# A nanobody against a predicted Oscillospiraceae endonuclease

This site poses a problem of mixed chemistry. Its strands expose oily side chains, while acidic and basic residues lie close by. A binder has to cover the oily surface without stranding charges away from water. The target is a predicted endonuclease from unclassified Oscillospiraceae, possibly just one domain of it.

Target sequence: MTDKRRTGNIAEQAVVDAMTSKGFQLITRNYNVHNVGEIDIAMRKGDTVYIIEVKSRLSGNPYQSSCEAVLGSKRRKVINTTKYLLRHYGLEEYDVIFLAGCVTHNKSGLVQKIEIIPFE

Starting nanobody: QVQLVEYGGGSVQAGGYLRLSCVASGSTFSKYSMGWYRQAPGKERELVASITPFGFTYYADSVKGRFTISRDNAKNTVYLQMNSLKPEDTAVYYCAARRYSLLGRYYWGQGTQVTVSS

All structures and binding outcomes here are computed, and none comes from an experiment. Residues are numbered sequentially along each chain, with no antibody numbering scheme. Each round edits the nanobody and is compared with the best design so far.

At the start, the binder's CDR2 loop lies across hydrophobic target residues, including F24, I97 and L99. In CDR3, binder R99 forms a salt bridge with target D95, and binder Y100 rests on target V96 and I97.

## CDR3 at the margins of the site

What does Y106F do in CDR3? Predicted affinity stays about level. The tyrosine only grazes target E120, and phenylalanine, which lacks the hydroxyl, makes no lasting contact. Binder Y100 also slips off target I97 at no evident cost. The starting design stays.

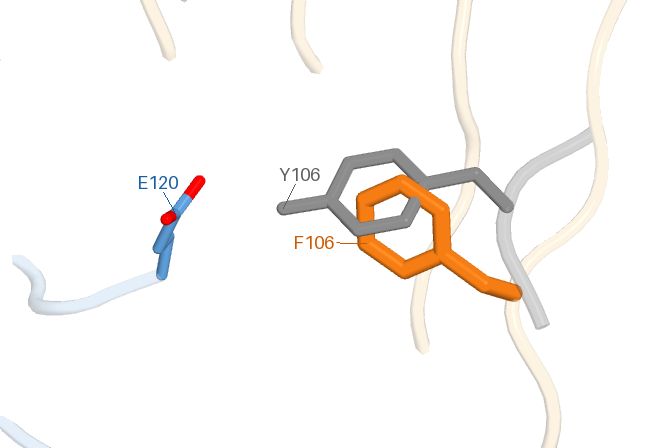
Y106F near target E120, with the old side chain in gray, the new one in orange and target residues in blue. Dashes in these pictures mark polar contacts in a single prediction; the text follows the consensus of the predictions, so the two can differ.

How does L102F fare in the same loop? Again, predicted affinity hardly moves. Leucine brushes target I79 and F98, whereas the larger ring settles against target I79, K83 and L86. The added packing brings no clear benefit, and the edit is left behind.

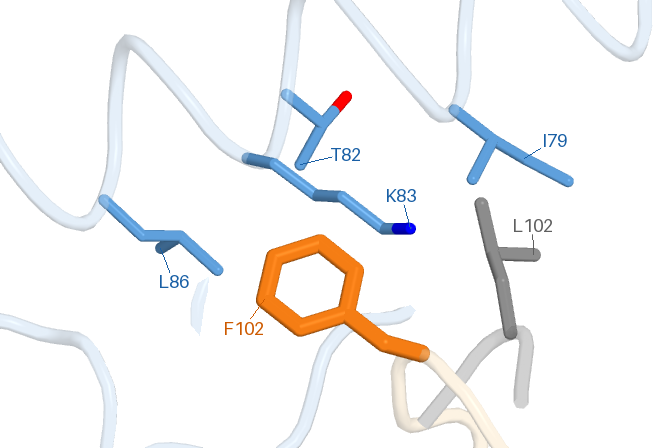
L102F with target I79, T82, K83 and L86, the old binder laid onto the new pose.

## CDR2 and the hydrophobic patch

What happens with F54L in CDR2? Predicted affinity rises, making this the best design so far. Phenylalanine lies against target K45 and Y50, while leucine meets target F24 instead. The smaller, branched side chain may fit this edge of the hydrophobic patch more comfortably.

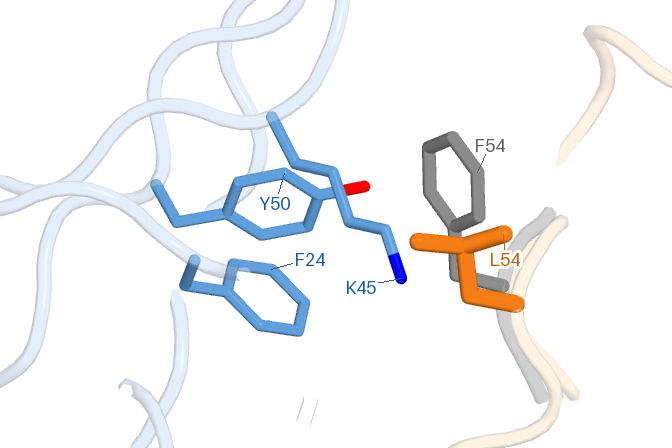
F54L with target F24, K45 and Y50.

And P53F, one position earlier? Predicted affinity falls sharply, so proline stays. It sits on target I97, and with phenylalanine in its place the complex has no reliable modelled arrangement. Proline restricts the backbone and takes little room, so the edit may disturb both loop shape and fit.

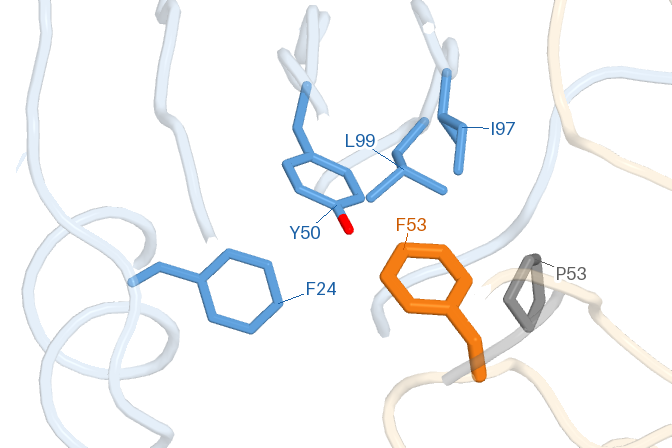
P53F with target F24, Y50, I97 and L99.

Where does T57I lead? To a rise in predicted affinity, and the edit is kept. Both side chains only skim target I116, I117 and P118, so local contacts do not explain it. Farther away, binder Y100 gains a backbone-to-backbone hydrogen bond with target V96, which suggests a small shift in how the nanobody sits.

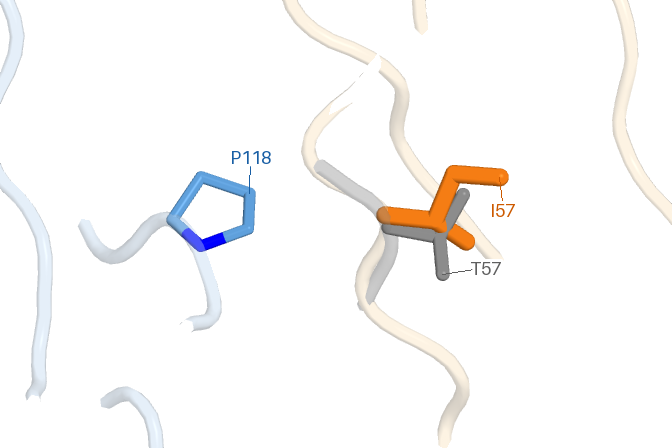
T57I beside target P118.

What about F56Y together with Y58M? Predicted affinity falls, and neither edit is kept. Binder F56 nestles among target M19, F24, L99 and I116. Tyrosine keeps L99 and I116 and reaches P118, but leaves M19 and F24. At binder position 58, methionine holds on to target P118 and trades A69 for E68 and I117. A hydroxyl may be awkward in the oily pocket, but the two edits cannot be judged separately.

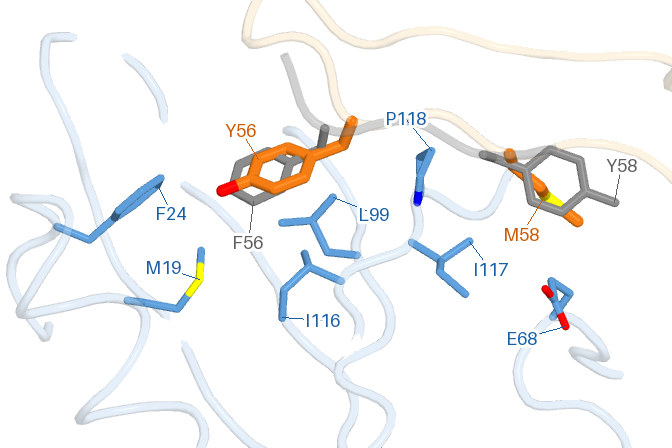
F56Y and Y58M with target M19, F24, E68, L99, I116, I117 and P118.

## The acidic loop and the central strand

What does L102R bring to CDR3? Predicted affinity rises steeply, and this becomes the best design so far. Leucine, by now lying on target K83, V96 and F98, gives way to an arginine that forms a salt bridge with target E93. Binder Y100 moves from target I97 to F98, and binder R98 comes against target E120. A polar partner for the acidic loop plausibly helps, as may the resettling of CDR3.

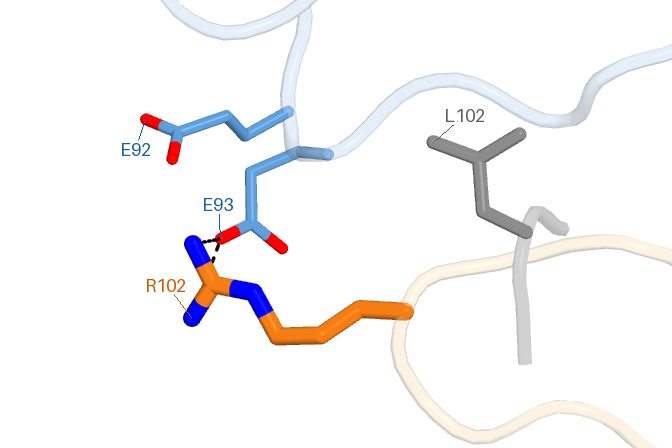
L102R with target E92 and E93, the old binder laid onto the new pose.

How does F56W play out in CDR2? Predicted affinity is essentially unchanged. Tryptophan keeps the phenylalanine's hold on target M19, F24, L99 and I116, and extends to Y50 and P118, while binder R98 loses its packing against target E120. The pocket seems to accept a larger ring without rewarding it, so F56 stays.

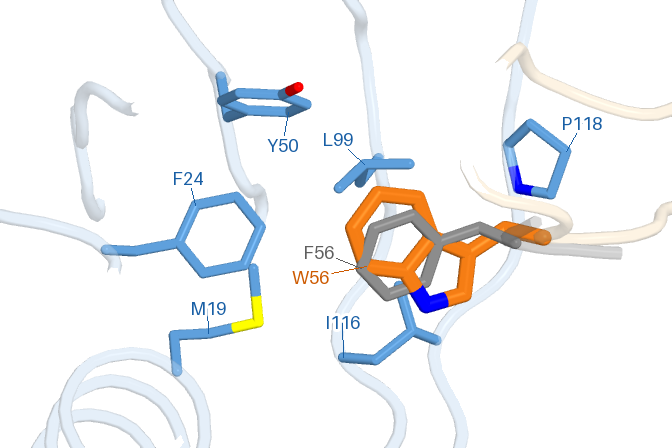
F56W with target M19, F24, Y50, L99, I116 and P118.

What follows from pairing P53G with Y100H? A large fall in predicted affinity, and both are dropped. Beforehand, the proline lightly touches target I97, and the tyrosine bonds to the backbone of target V96 while resting on V96 and F98. The variant cannot be placed with confidence. Glycine may loosen CDR2 and histidine may be too polar for the strand, but either could be responsible.

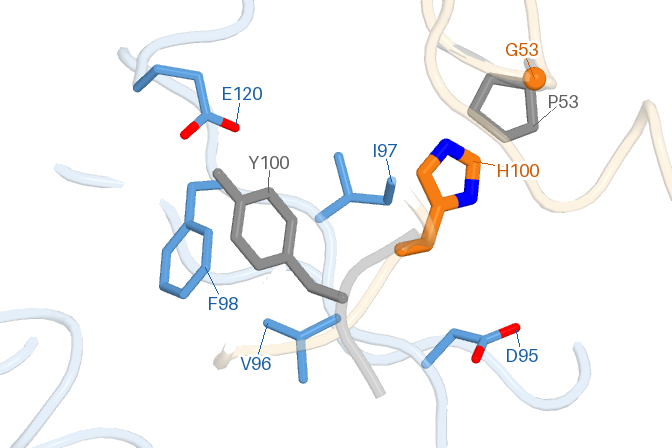
P53G and Y100H with target D95, V96, I97, F98 and E120, the variant laid onto the earlier design's pose.

What is the effect of S33Y in CDR1? Predicted affinity falls, so serine remains. It makes only glancing contact with target I97, whereas tyrosine reaches target P118. The new contact does not explain the loss, though a bulky ring might crowd binder T52 and Y58, which already use P118.

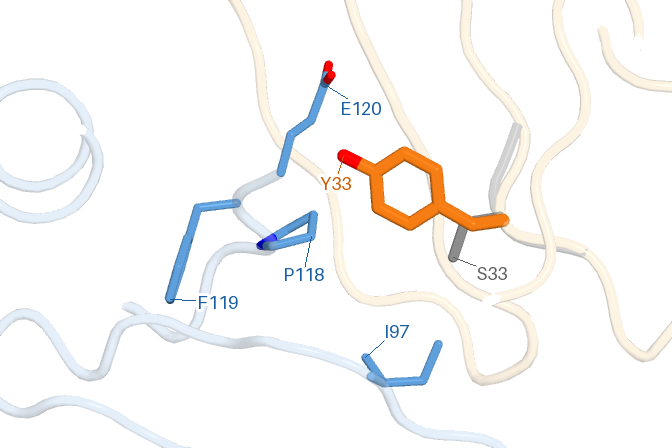
S33Y with target I97, P118, F119 and E120.

## Along CDR3 and across to CDR2

How do G104L and Y106L fare together? Predicted affinity rises, and both join the best design so far. Neither position has a persistent target contact before or after, though binder S101 gains a hydrogen bond to target D95. The effect may come indirectly through the shape of CDR3, and neither leucine can be credited alone.

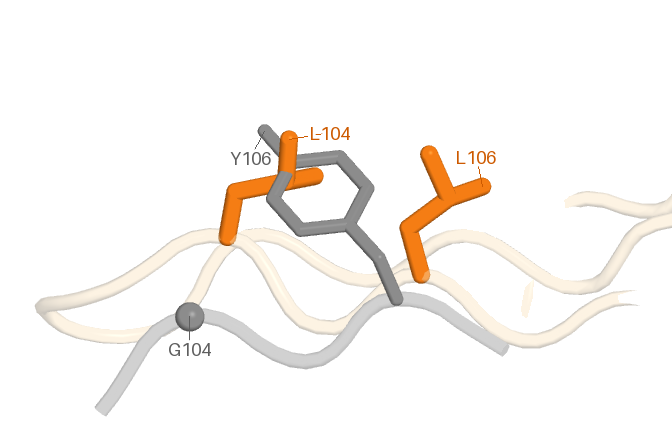
G104L and Y106L, with no target residue close enough to be drawn.

What comes of R98L with Y100F? The pair lowers predicted affinity and is set aside. Binder R98 forms a salt bridge with target E120, despite lying near the like-charged target R75, and leucine hardly reaches E120. Phenylalanine preserves the tyrosine's backbone bond and packing and adds target I79, while binder S101 loses its bond to target D95. Removing the charge is a plausible cause, but this round does not isolate it.

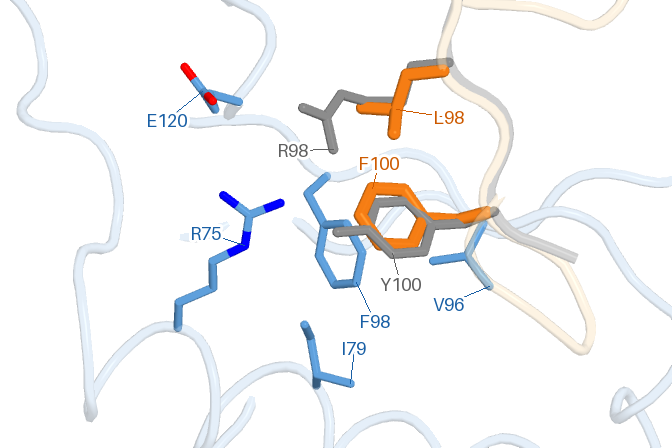
R98L and Y100F with target R75, I79, V96, F98 and E120.

And F56P combined with Y100D? Predicted affinity falls a long way, and neither edit goes forward. The original rings cover the target's M19 and F24 pocket and its V96 and F98 surface, respectively. Without them, no dependable binding geometry emerges. Proline probably cannot fill the pocket, and aspartate brings a negative charge to oily surface near target D95, so both are suspect.

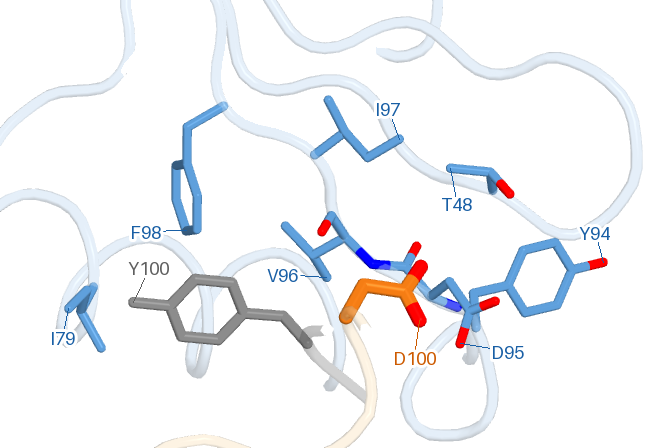
Y100D with target T48, I79, Y94, D95, V96, I97 and F98, the variant laid onto the earlier design's pose.

What does R98K change? Very little in predicted affinity. Lysine keeps the salt bridge to target E120, while giving up both the arginine's packing there and its closeness to target R75. Either positive side chain appears to serve, and arginine is retained.

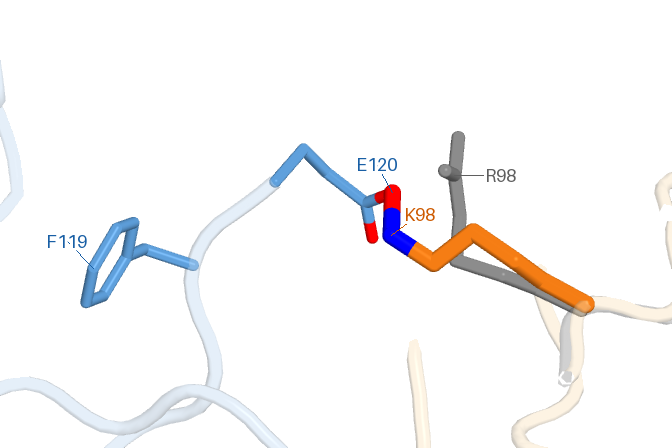
R98K with target F119 and E120.

How does F56L turn out? Predicted affinity falls steeply, so phenylalanine stays. Of target M19, F24, L99 and I116, leucine holds only L99, and contacts gained elsewhere do not compensate. Since tryptophan is tolerated here, the pocket seems to need a large, mostly nonpolar side chain that spans it.

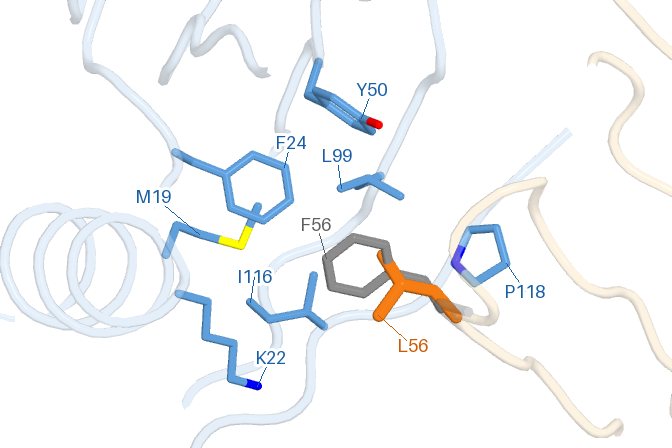
F56L with target M19, K22, F24, Y50, L99, I116 and P118.

## Around the target's E92 to F98 stretch

Where does R102H leave the design? At about the same predicted affinity, with arginine retained. The salt bridge to target E93 is replaced by a histidine hydrogen bond to the backbone of target E92. Both residues do better than the earlier oily ones would suggest, so polar contact with this loop may matter more than a full positive charge.

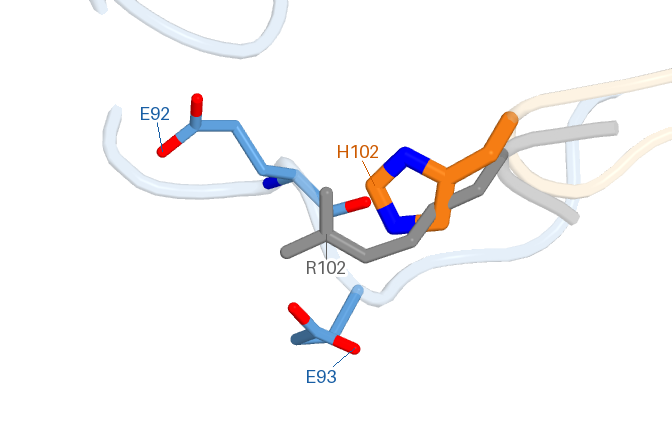
R102H with target E92 and E93.

What happens with S101A? Predicted affinity holds steady, and the edit is not adopted. Alanine still sits against target D95 but cannot make the serine's side-chain hydrogen bond. That bond looks dispensable, which makes it an unlikely explanation for the earlier gain from G104L and Y106L.

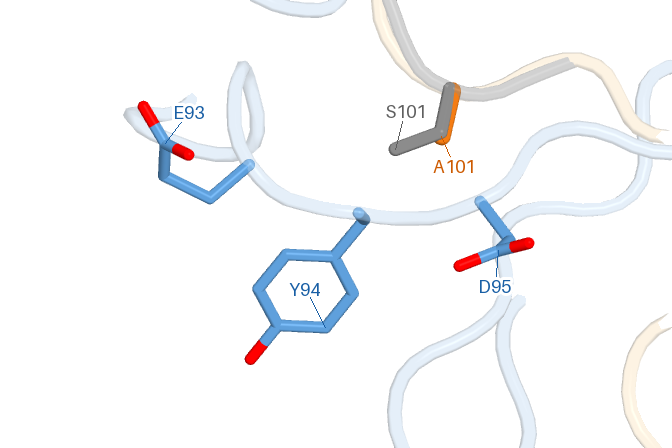
S101A with target E93, Y94 and D95.

And Y100L next door? There is no clear shift in predicted affinity, so tyrosine stays. Leucine keeps the backbone bond to target V96 and the packing on target F98, though its side chain leaves V96. An aromatic ring seems optional. Binder S101 parts from target D95, and binder R98 loses its salt bridge to target E120, so that bridge may not be essential either.

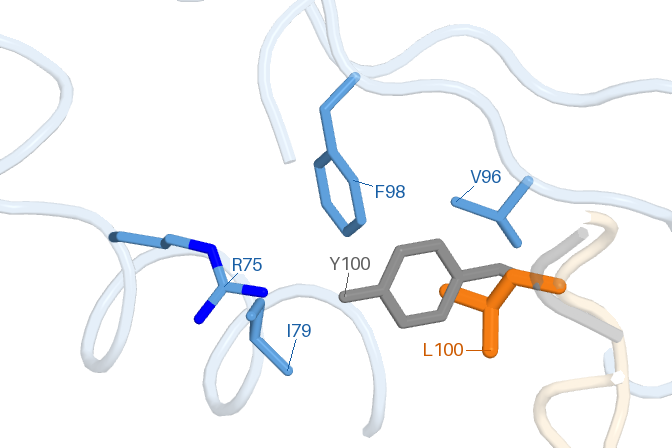
Y100L with target R75, I79, V96 and F98.

What does P53R do in CDR2? It brings a large fall in predicted affinity and is discarded. Arginine gives up the proline's packing on target I97, forming salt bridges with target D47 and D95 and a hydrogen bond to target T48. These look attractive, yet every variant lacking this proline does far worse, suggesting that its compact, rigid shape is worth more.

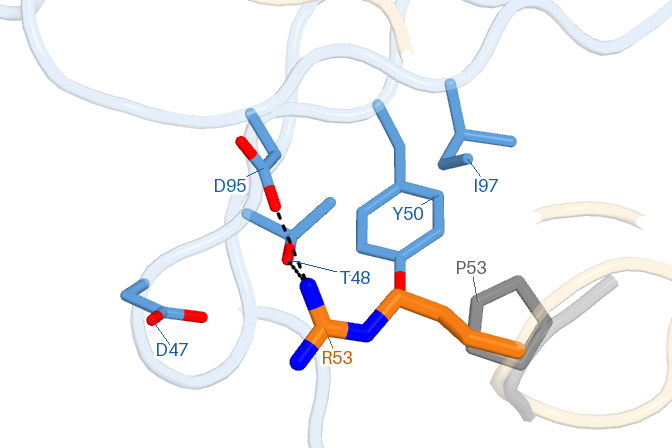
P53R with target D47, T48, Y50, D95 and I97.

## The whole interface

The best design overall carries F54L, T57I, L102R, G104L and Y106L. Its predicted affinity is far above that of the starting nanobody, and its interface is modelled with confidence.

Final nanobody: QVQLVEYGGGSVQAGGYLRLSCVASGSTFSKYSMGWYRQAPGKERELVASITPLGFIYYADSVKGRFTISRDNAKNTVYLQMNSLKPEDTAVYYCAARRYSRLLRLYWGQGTQVTVSS

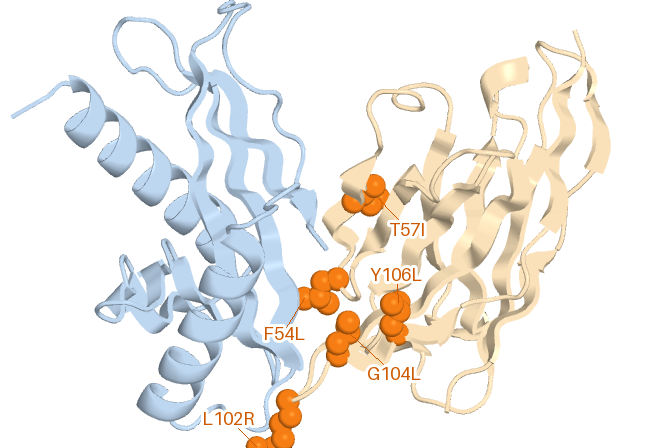
The final complex, with the target in pale blue, the binder in pale orange and side chains that differ from the start as orange spheres.

In CDR2, the predictions favor a large aromatic side chain at binder position 56, phenylalanine or tryptophan, spanning target M19, F24, L99 and I116. Around it, they favor proline at binder position 53 against target I97 and leucine at 54 against target F24. Binder T52 and Y58 complete the cover over target P118.

In CDR3, they favor tyrosine or leucine at binder position 100, resting on target F98 with its backbone bonded to target V96. Binder position 102 does best with arginine or histidine facing target E92 and E93. Arginine or lysine suits binder position 98 near target E120, while binder R99, never edited, pairs with target D95. Isoleucine at binder position 57 and the leucine pair at 104 and 106 are also favored, despite little or no direct contact.

The predictions argue against replacing binder P53, shrinking F56, putting a bulky ring at position 33 or leaving position 102 oily. Less certainly, because those edits came in pairs, they discourage polar or acidic replacements at binder position 100. Extra contacts alone are a poor guide: the favored binder fills the hydrophobic pocket, follows the strand and offers polar groups to the acidic loop.